# Reshaping a nanobody against PhnN

The target was PhnN, a phosphonate metabolism protein (a PRPP-forming 1,5-bisphosphokinase) from Candidatus Lokiarchaeota. The site comprised a glycine-rich loop, the helix following it, and a neighbouring stretch rich in arginine.

Target sequence: MSRLFLIVGNSGSGKDSLIWEVQKNFPKDMKSIKVPKRVITRPPSPETEDFESADESTFLKIKEKGGFALDWHIYNLYYGVRKNIEEWLAEGHPVLINVSRKIIDMARDRYPDLRVIFVKVPYEITAQRIKERGRENEEKMKARLERARKNQDFPSADFTVDNSGDLETAGQILMDYIISEVKQAEKQ

Starting nanobody: QVQLVESGGGLVQAGDSLRLSCAASGRTFSLIELGWFRQAPGKERERVASIKLINGETDYADSVKGRFTISRDNAKRTLYLQMNTLKPEDTAVYYCAAWDDLYKQYWGQGTQVTVSS

The predicted pose of the binder on its target:
Amino acid sequence: MSRLFLIVGNSGSGKDSLIWEVQKNFPKDMKSIKVPKRVITRPPSPETEDFESADESTFLKIKEKGGFALDWHIYNLYYGVRKNIEEWLAEGHPVLINVSRKIIDMARDRYPDLRVIFVKVPYEITAQRIKERGRENEEKMKARLERARKNQDFPSADFTVDNSGDLETAGQILMDYIISEVKQAEKQ
Amino acid sequence: QVQLVESGGGLVQAGDSLRLSCAASGRTFSLIELGWFRQAPGKERERVASIKLINGETDYADSVKGRFTISRDNAKRTLYLQMNTLKPEDTAVYYCAAWDDLYKQYWGQGTQVTVSS
């Protein structure tokens, strides 16, 4: 059985860019890392994320039948990860999933051997980028700045990667951590 | 590394319509928002419209609400700005803009729109 990795971080931290770097560069001589399609209650969008679109009633039926390994609700959208990740783990595939930080305690109870990765960008850098964008009214900008400040740390993470610099460097650091944890799991 | 290329600008009469296009290429998978900005002579660049890629949520400057519509064609990786009921004060260079998941911005070269009375 391989290892489950949950990746968390603020908007503007570059989580999806880091996931892509890991997928692209993951060693071909290892079992491939799996990044599942999430089920999301929004219309399809081929340019942003690879996800499975569902309406709310369909989503809730899947949940009622125990079809999700993990699920959450944020910003009026439901998110789910299908249970097929358990088959991938049993086959020896590492699994990496972008999730809300709010579900980490429940996820650790359900998958005690999981690892939590926090993607950090220091508040000062994120705040400057929010201000330089210049598209939002002042009320929305203040809300984004407050969320960035409030959520800049996640001390219960198993590993933190700083993504304020070169993306390829941060991607290599994250990939080295994942490879190390996968190899430790194989030794047991 | 995202490249943005605008097209569709030109000279039109007040009351006319015009549609701007922006072709996006490169590492577009990391983009979270697309938008249009404009800069009139002697003025600061201002936001016109934006669309969030995650949920399709749009936002418009008050000066263009009800007249302009932002949209995209996912298959063609193209952003549009439909501009109806054009006014002389809409005269500007229009820029396509994108944000990635690090909040880094990318800009096109701009396309001139001139509205004569």

Every structure and outcome here was computed, and none was measured. Numbering runs sequentially along each chain, not by an antibody scheme. Each trial made swaps in the template, the best nanobody up to that point.

## Trial 1: L102->A

L102->A was predicted to bind more tightly than the starting design. The start had no reliable pose, whereas the variant docked with the backbone of A102, in CDR3, hydrogen-bonded to target R129. The smaller side chain may have let the loop approach. This became the template.

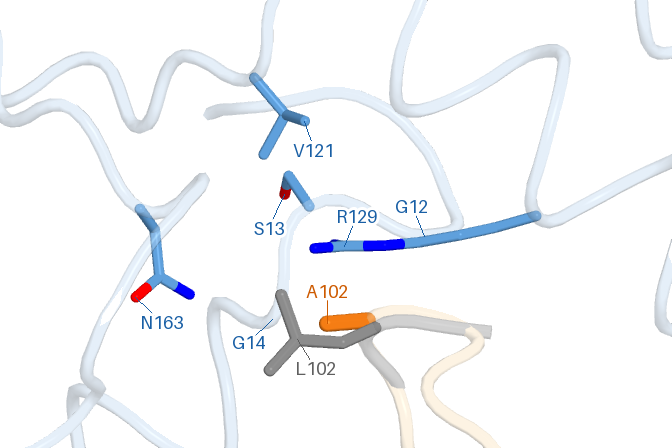
L102->A near target G12, G14 and R129, with the old side chain gray, the new one orange and target residues blue. These views use one predicted model apiece and draw its polar contacts as dashes; the text counts only contacts that most of the models share.

## Trial 2: E57->Y

The E57->Y variant was a roughly equivalent binder in the prediction. In CDR2, the glutamate had only grazed target R135, and the tyrosine found no lasting partner. Binder E33, S50 and K52 also lost contacts with R135, apparently at little cost. The template stayed.

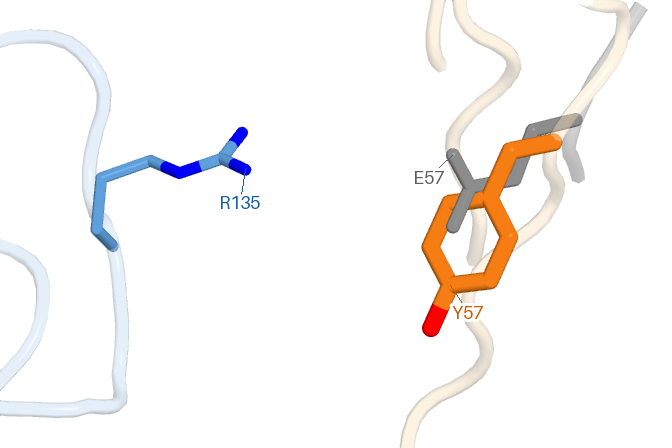
E57->Y with target R135.

## Trial 3: I51->L + D101->R + A102->G

I51->L + D101->R + A102->G greatly weakened the predicted interaction. No dependable pose remained, and the swaps were dropped. I51 had merely brushed target E47, but D101 had hydrogen-bonded to the target backbone at G12 and G14 through S17. Such glycine-rich loops typically cradle phosphate, so replacing an acid with arginine was the likeliest problem, although glycine at 102 could also have loosened CDR3.

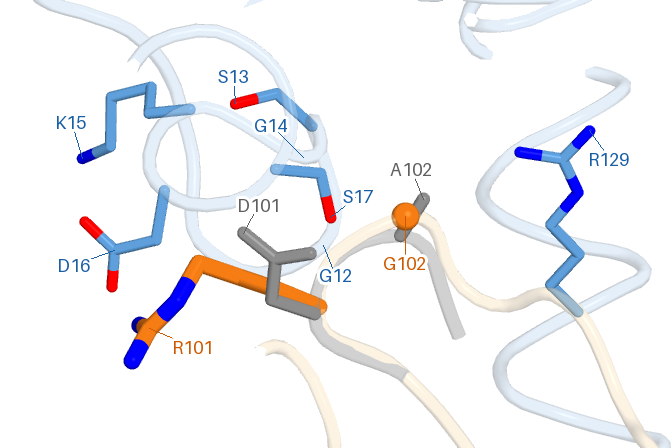
D101->R and A102->G, laid onto the template's pose, with target G12 through S17 and R129.

## Trial 4: Y103->R

With Y103->R in place, predicted binding fell sharply. The CDR3 tyrosine had packed against target S11, G12, R129 and I130, and the variant could not be placed reliably. Arginine probably both filled that space poorly and repelled the target's arginines. Y103 stayed.

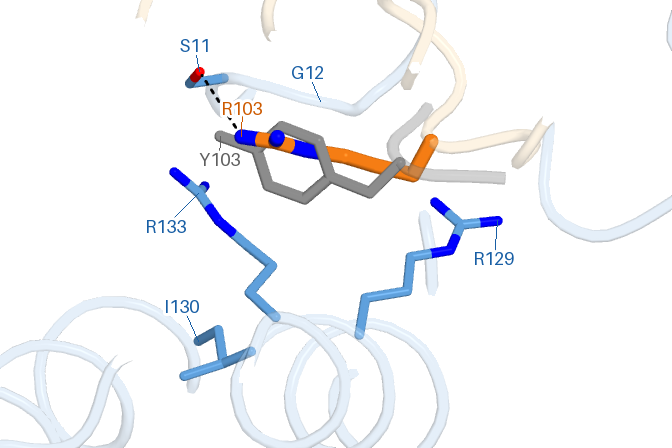
Y103->R among target S11, G12, R129, I130 and R133.

## Trial 5: S30->T + K104->R

The predicted affinity of S30->T + K104->R exceeded the template's. In CDR1, S30 had hydrogen-bonded to target S17, whereas T30 packed against both D16 and S17. K104 had bonded to the backbone of target G165. R104 kept that bond, added bonds to N163 and lay against L167, plausibly because guanidinium offers more donors. Binder R27 also gained target S17 and W20. Neither swap could take sole credit, and both entered the template.

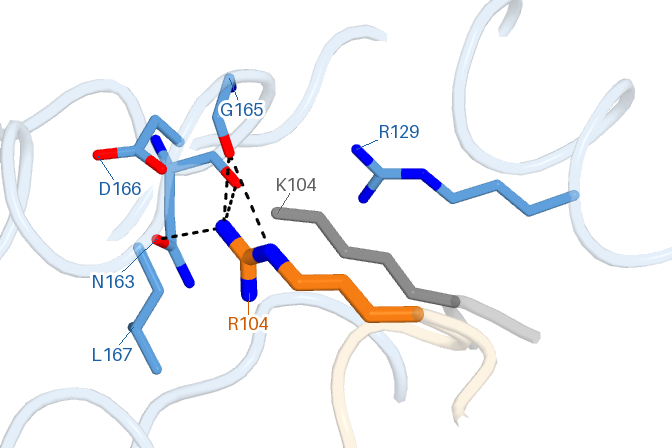
K104->R with target R129, N163, G165 and L167.

## Trial 6: F29->E + E33->D

F29->E + E33->D was predicted to be on a par with the template. In CDR1, F29 had scarcely reached target T48, while E29 hydrogen-bonded to W20. The shorter D33 kept E33's salt bridge to target R133, but both it and binder E57 lost their bridges to R135. Gains and losses seemed to cancel, and the template stood.

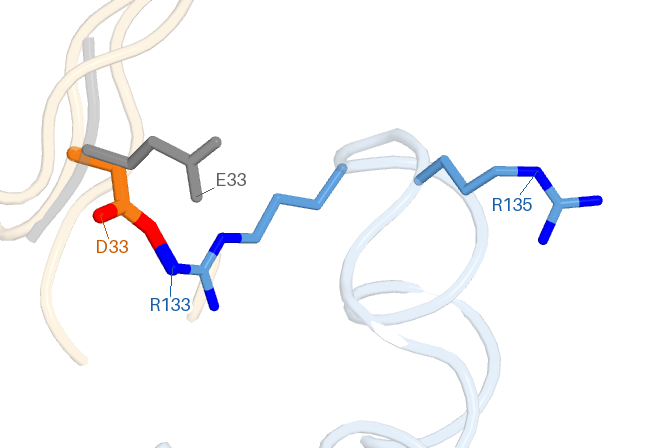
E33->D with target R133 and R135.

## Trial 7: I54->F + Y103->S

The I54->F + Y103->S variant was a much weaker binder in the model. Y103 had packed against target G12, T126, R129, I130 and R133 and hydrogen-bonded to R144. Serine retained only packing on R129 and a bond to R133. Position 54 in CDR2 lost just a glancing contact with target R42, so the missing ring was the likelier cause. Neither swap was kept.

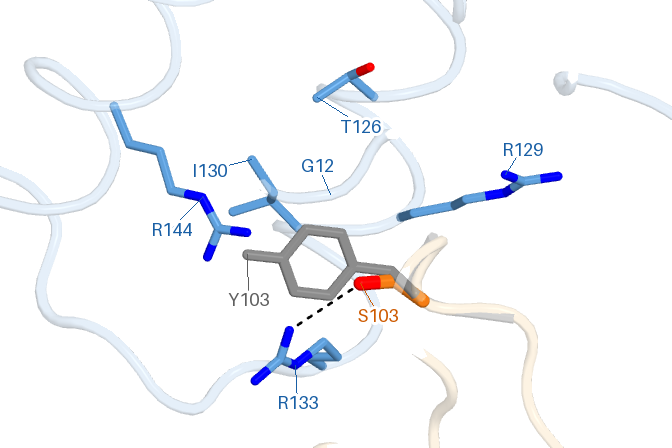
Y103->S among target G12, T126, R129, I130, R133 and R144.

## Trial 8: T28->I + F29->V

T28->I + F29->V weakened the predicted interaction. Both CDR1 positions had been largely idle, and now I28 packed on target W20 and V29 on L167. However, binder R27 left target S17 and W20 for a salt bridge with E21, close to the like charge of K24. The new hydrophobic contacts may not have repaid that shift, and the pair was set aside.

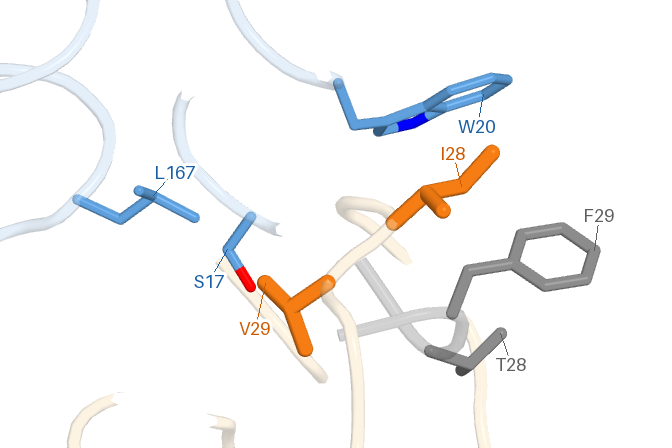
T28->I and F29->V with target S17, W20 and L167, the template laid onto the variant's pose.

## Trial 9: S50->Q + D101->H

With S50->Q + D101->H in place, modelled binding dropped steeply. S50 in CDR2 had hydrogen-bonded to target R135, and D101 to the backbone of G14 through S17. The variant had no trustworthy pose and was discarded. Histidine, bulkier and lacking negative charge, probably suited the loop poorly, though glutamine may have contributed.

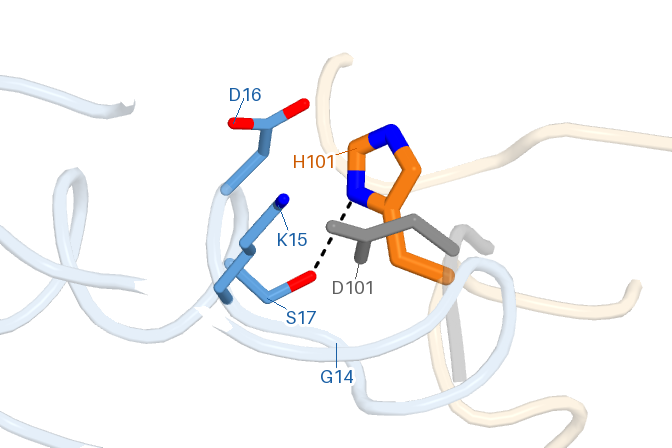
D101->H with target G14, K15, D16 and S17.

## Trial 10: D101->S + Q105->N

The predicted affinity of D101->S + Q105->N trailed the template's by a wide margin. Serine kept a hydrogen bond to target S17 but none of the aspartate's backbone bonds, and binder R27 again left S17. Position 105 only skimmed target E132 in either form. This suggested that a small polar group could not replace the carboxylate. The template was unchanged.

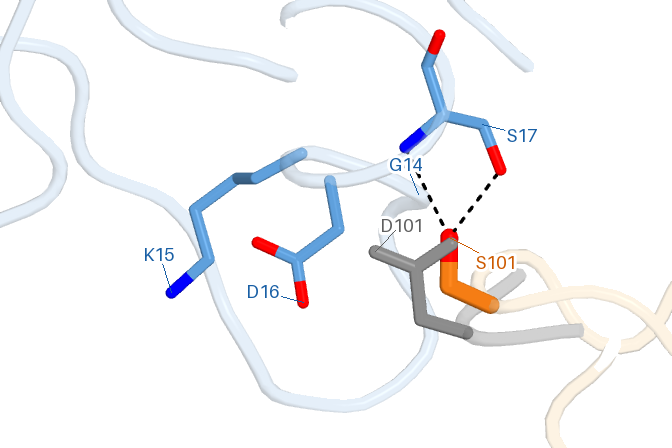
D101->S with target G14, K15, D16 and S17.

## Trial 11: R27->Q + D100->F + Y103->W

R27->Q + D100->F + Y103->W was predicted to bind far more loosely. The swaps removed the two side chains at 27 and 100 that had hydrogen-bonded to target S17, and enlarged the well-packed ring at 103. With no credible pose, the damage could not be apportioned. All three were dropped.

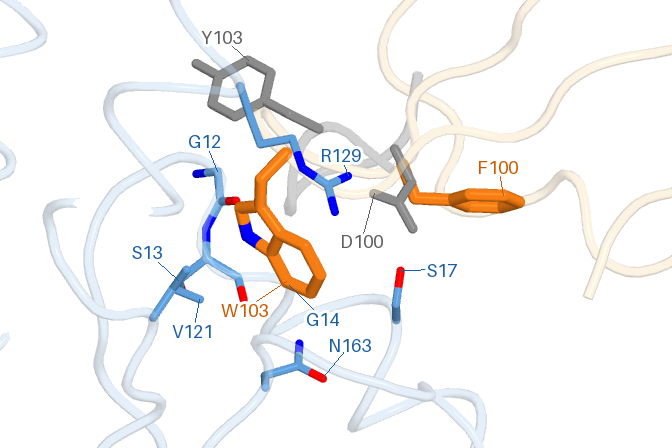
D100->F and Y103->W near target G12, G14, S17 and R129.

## Trial 12: D100->T + D101->L + A102->G

The D100->T + D101->L + A102->G variant was a far weaker predicted binder. The original residues had bonded to target S17, the glycine-rich loop and R129, and their replacements gave no settled pose. Leucine cannot accept hydrogen bonds through its side chain, which fitted the earlier results at 101, but it was not tested alone. The template remained.

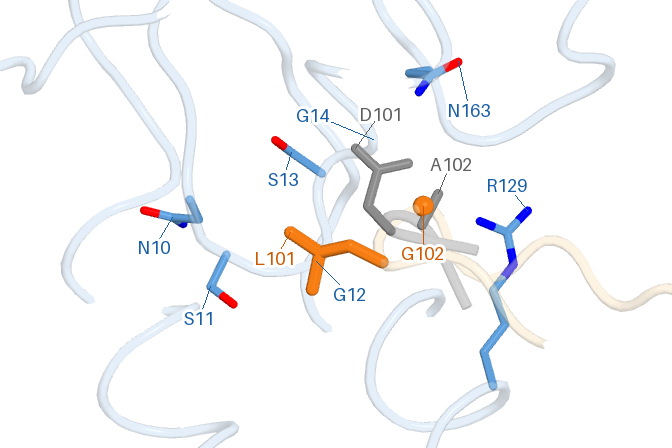
D101->L and A102->G, laid onto the template's pose, near target G12, G14 and R129.

## Trial 13: R104->L

R104->L severely weakened the computed interaction. Leucine packed on target R129 but lost the bonds to N163 and G165 and the contact with L167. Binder R27 also lost target S17. Arginine's hydrogen bonds apparently outweighed any repulsion from nearby R129, and R104 stayed.

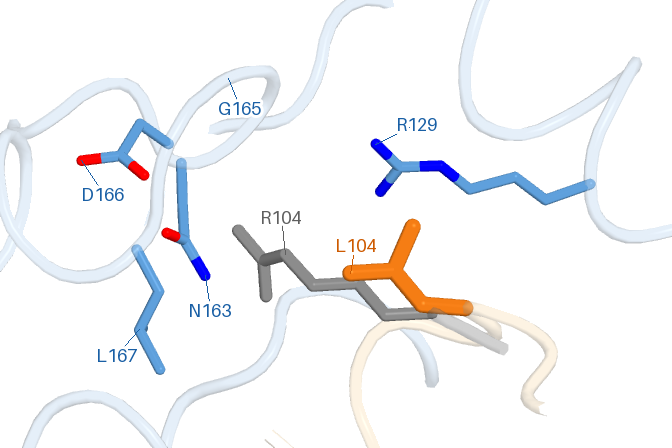
R104->L with target R129, N163, G165 and L167.

## Trial 14: L53->F + A102->F

With L53->F + A102->F in place, predicted binding fell a long way. L53 in CDR2 had only grazed target E47, while A102 had held R129 through its backbone. As with leucine at 102, no reliable pose emerged, suggesting crowding there, although F53 could not be excluded. Both swaps were discarded.

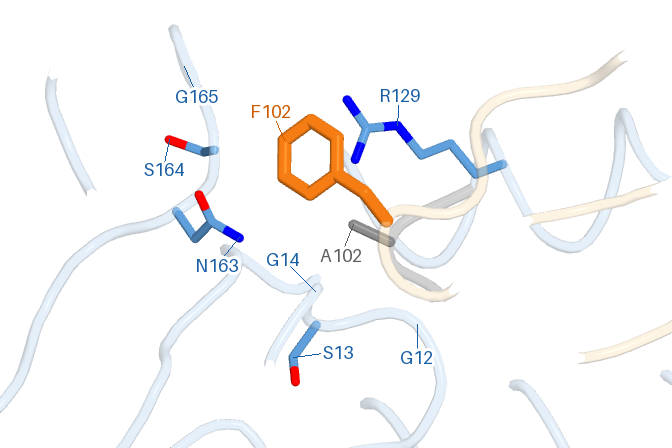
A102->F near target G12, G14, R129 and N163.

## Trial 15: K52->E

The predicted affinity of K52->E about equalled the template's. In CDR2, lysine had lain against the like-charged target R135. Glutamate instead formed a salt bridge with R144, and binder E57 gained one with K140. Binder E33, S50 and E57 all gave up contacts with R135, perhaps offsetting the better charge match. The template held.

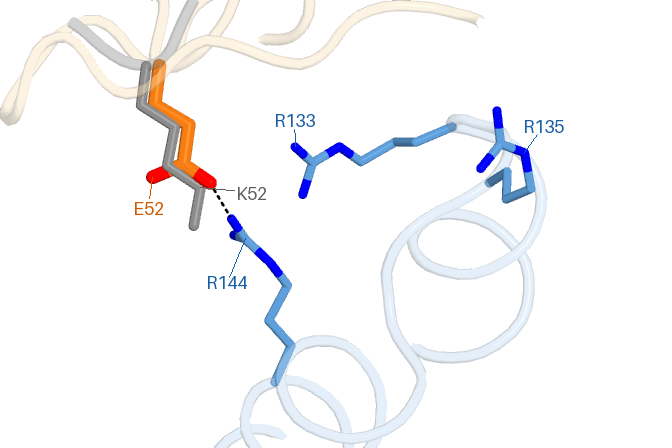
K52->E with target R133, R135 and R144.

## Trial 16: F29->E + E33->D + K52->E

F29->E + E33->D + K52->E was predicted to bind more tightly than the template. E29 both hydrogen-bonded to and packed on target W20. D33 bridged R133 and R144, while E52 bridged R135 and R144. Binder S50 and E57 lost R135, with E57 turning to K140.

These swaps had made little difference when split between trials 6 and 15. Together they may have worked because E52 took over the R135 bridge that D33 gave up. All three entered the template.

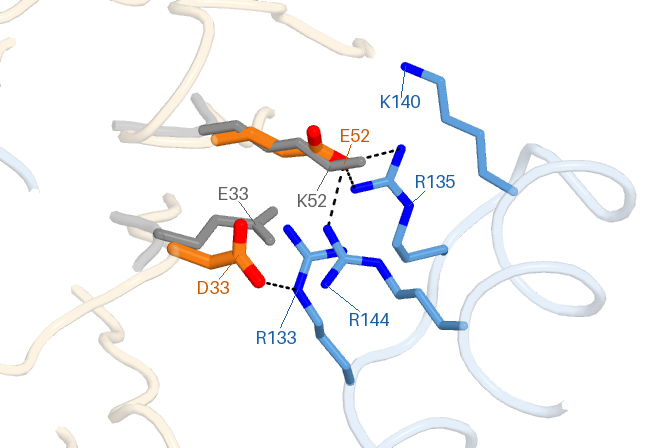
E33->D and K52->E with target R133, R135, K140 and R144.

## Trial 17: I54->R + N55->T + E57->Y

The I54->R + N55->T + E57->Y variant was an about equivalent binder in the prediction. R54 brought a like charge near target R42, position 55 remained without a partner, and Y57 traded the salt bridge with K140 for packing against it. This part of CDR2 seemed tolerant, and the template was retained.

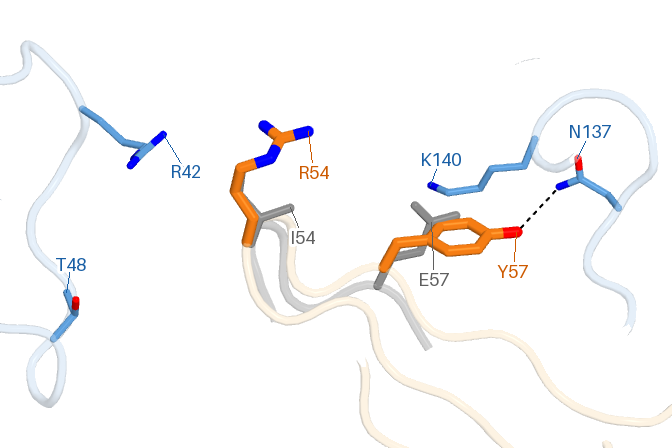
I54->R and E57->Y with target R42, T48, N137 and K140.

## The resulting design

The best design came from trial 16 and carried F29->E + S30->T + E33->D + K52->E + L102->A + K104->R. It was predicted to bind far better than the start, with moderate confidence in the interface.

Final nanobody: QVQLVESGGGLVQAGDSLRLSCAASGRTETLIDLGWFRQAPGKERERVASIELINGETDYADSVKGRFTISRDNAKRTLYLQMNTLKPEDTAVYYCAAWDDAYRQYWGQGTQVTVSS

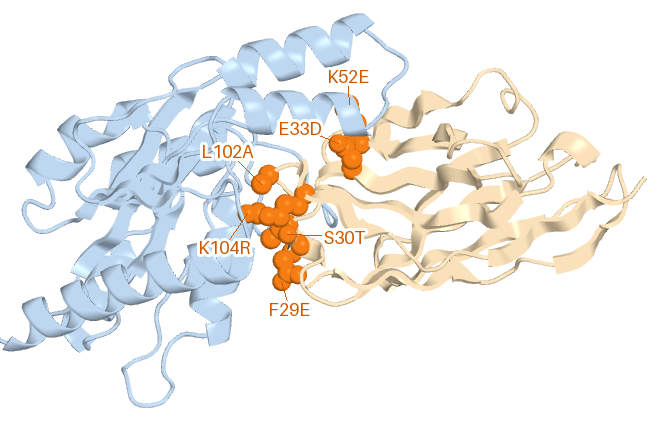
The final complex, with the target pale blue, the binder pale orange and side chains that differ from the start as orange spheres.

## What this target wants

The predictions favored an interface centred on CDR3. That meant aspartate at 101 for the target's glycine-rich loop, a small alanine at 102, tyrosine at 103 against target G12, R129 and I130, and arginine at 104 bonding to target N163 and G165. The single swaps at 102, 103 and 104 gave the cleanest evidence, since D101 was only changed alongside other residues.

Around that core, the models favored binder R27, E29, T30 and D100 against target S17 and W20, and acids at 33 and 52 working jointly on target R133, R135 and R144. Binder framework R47 and R72 added salt bridges to target E136 and E47, respectively, but were never varied.

The predictions argued against losing the carboxylate at 101, adding bulk at 102, replacing the tyrosine at 103, removing the hydrogen-bond donors at 104, or pulling R27 away from target S17. Positions 54, 55 and 57 offered little to gain with the side chains tried.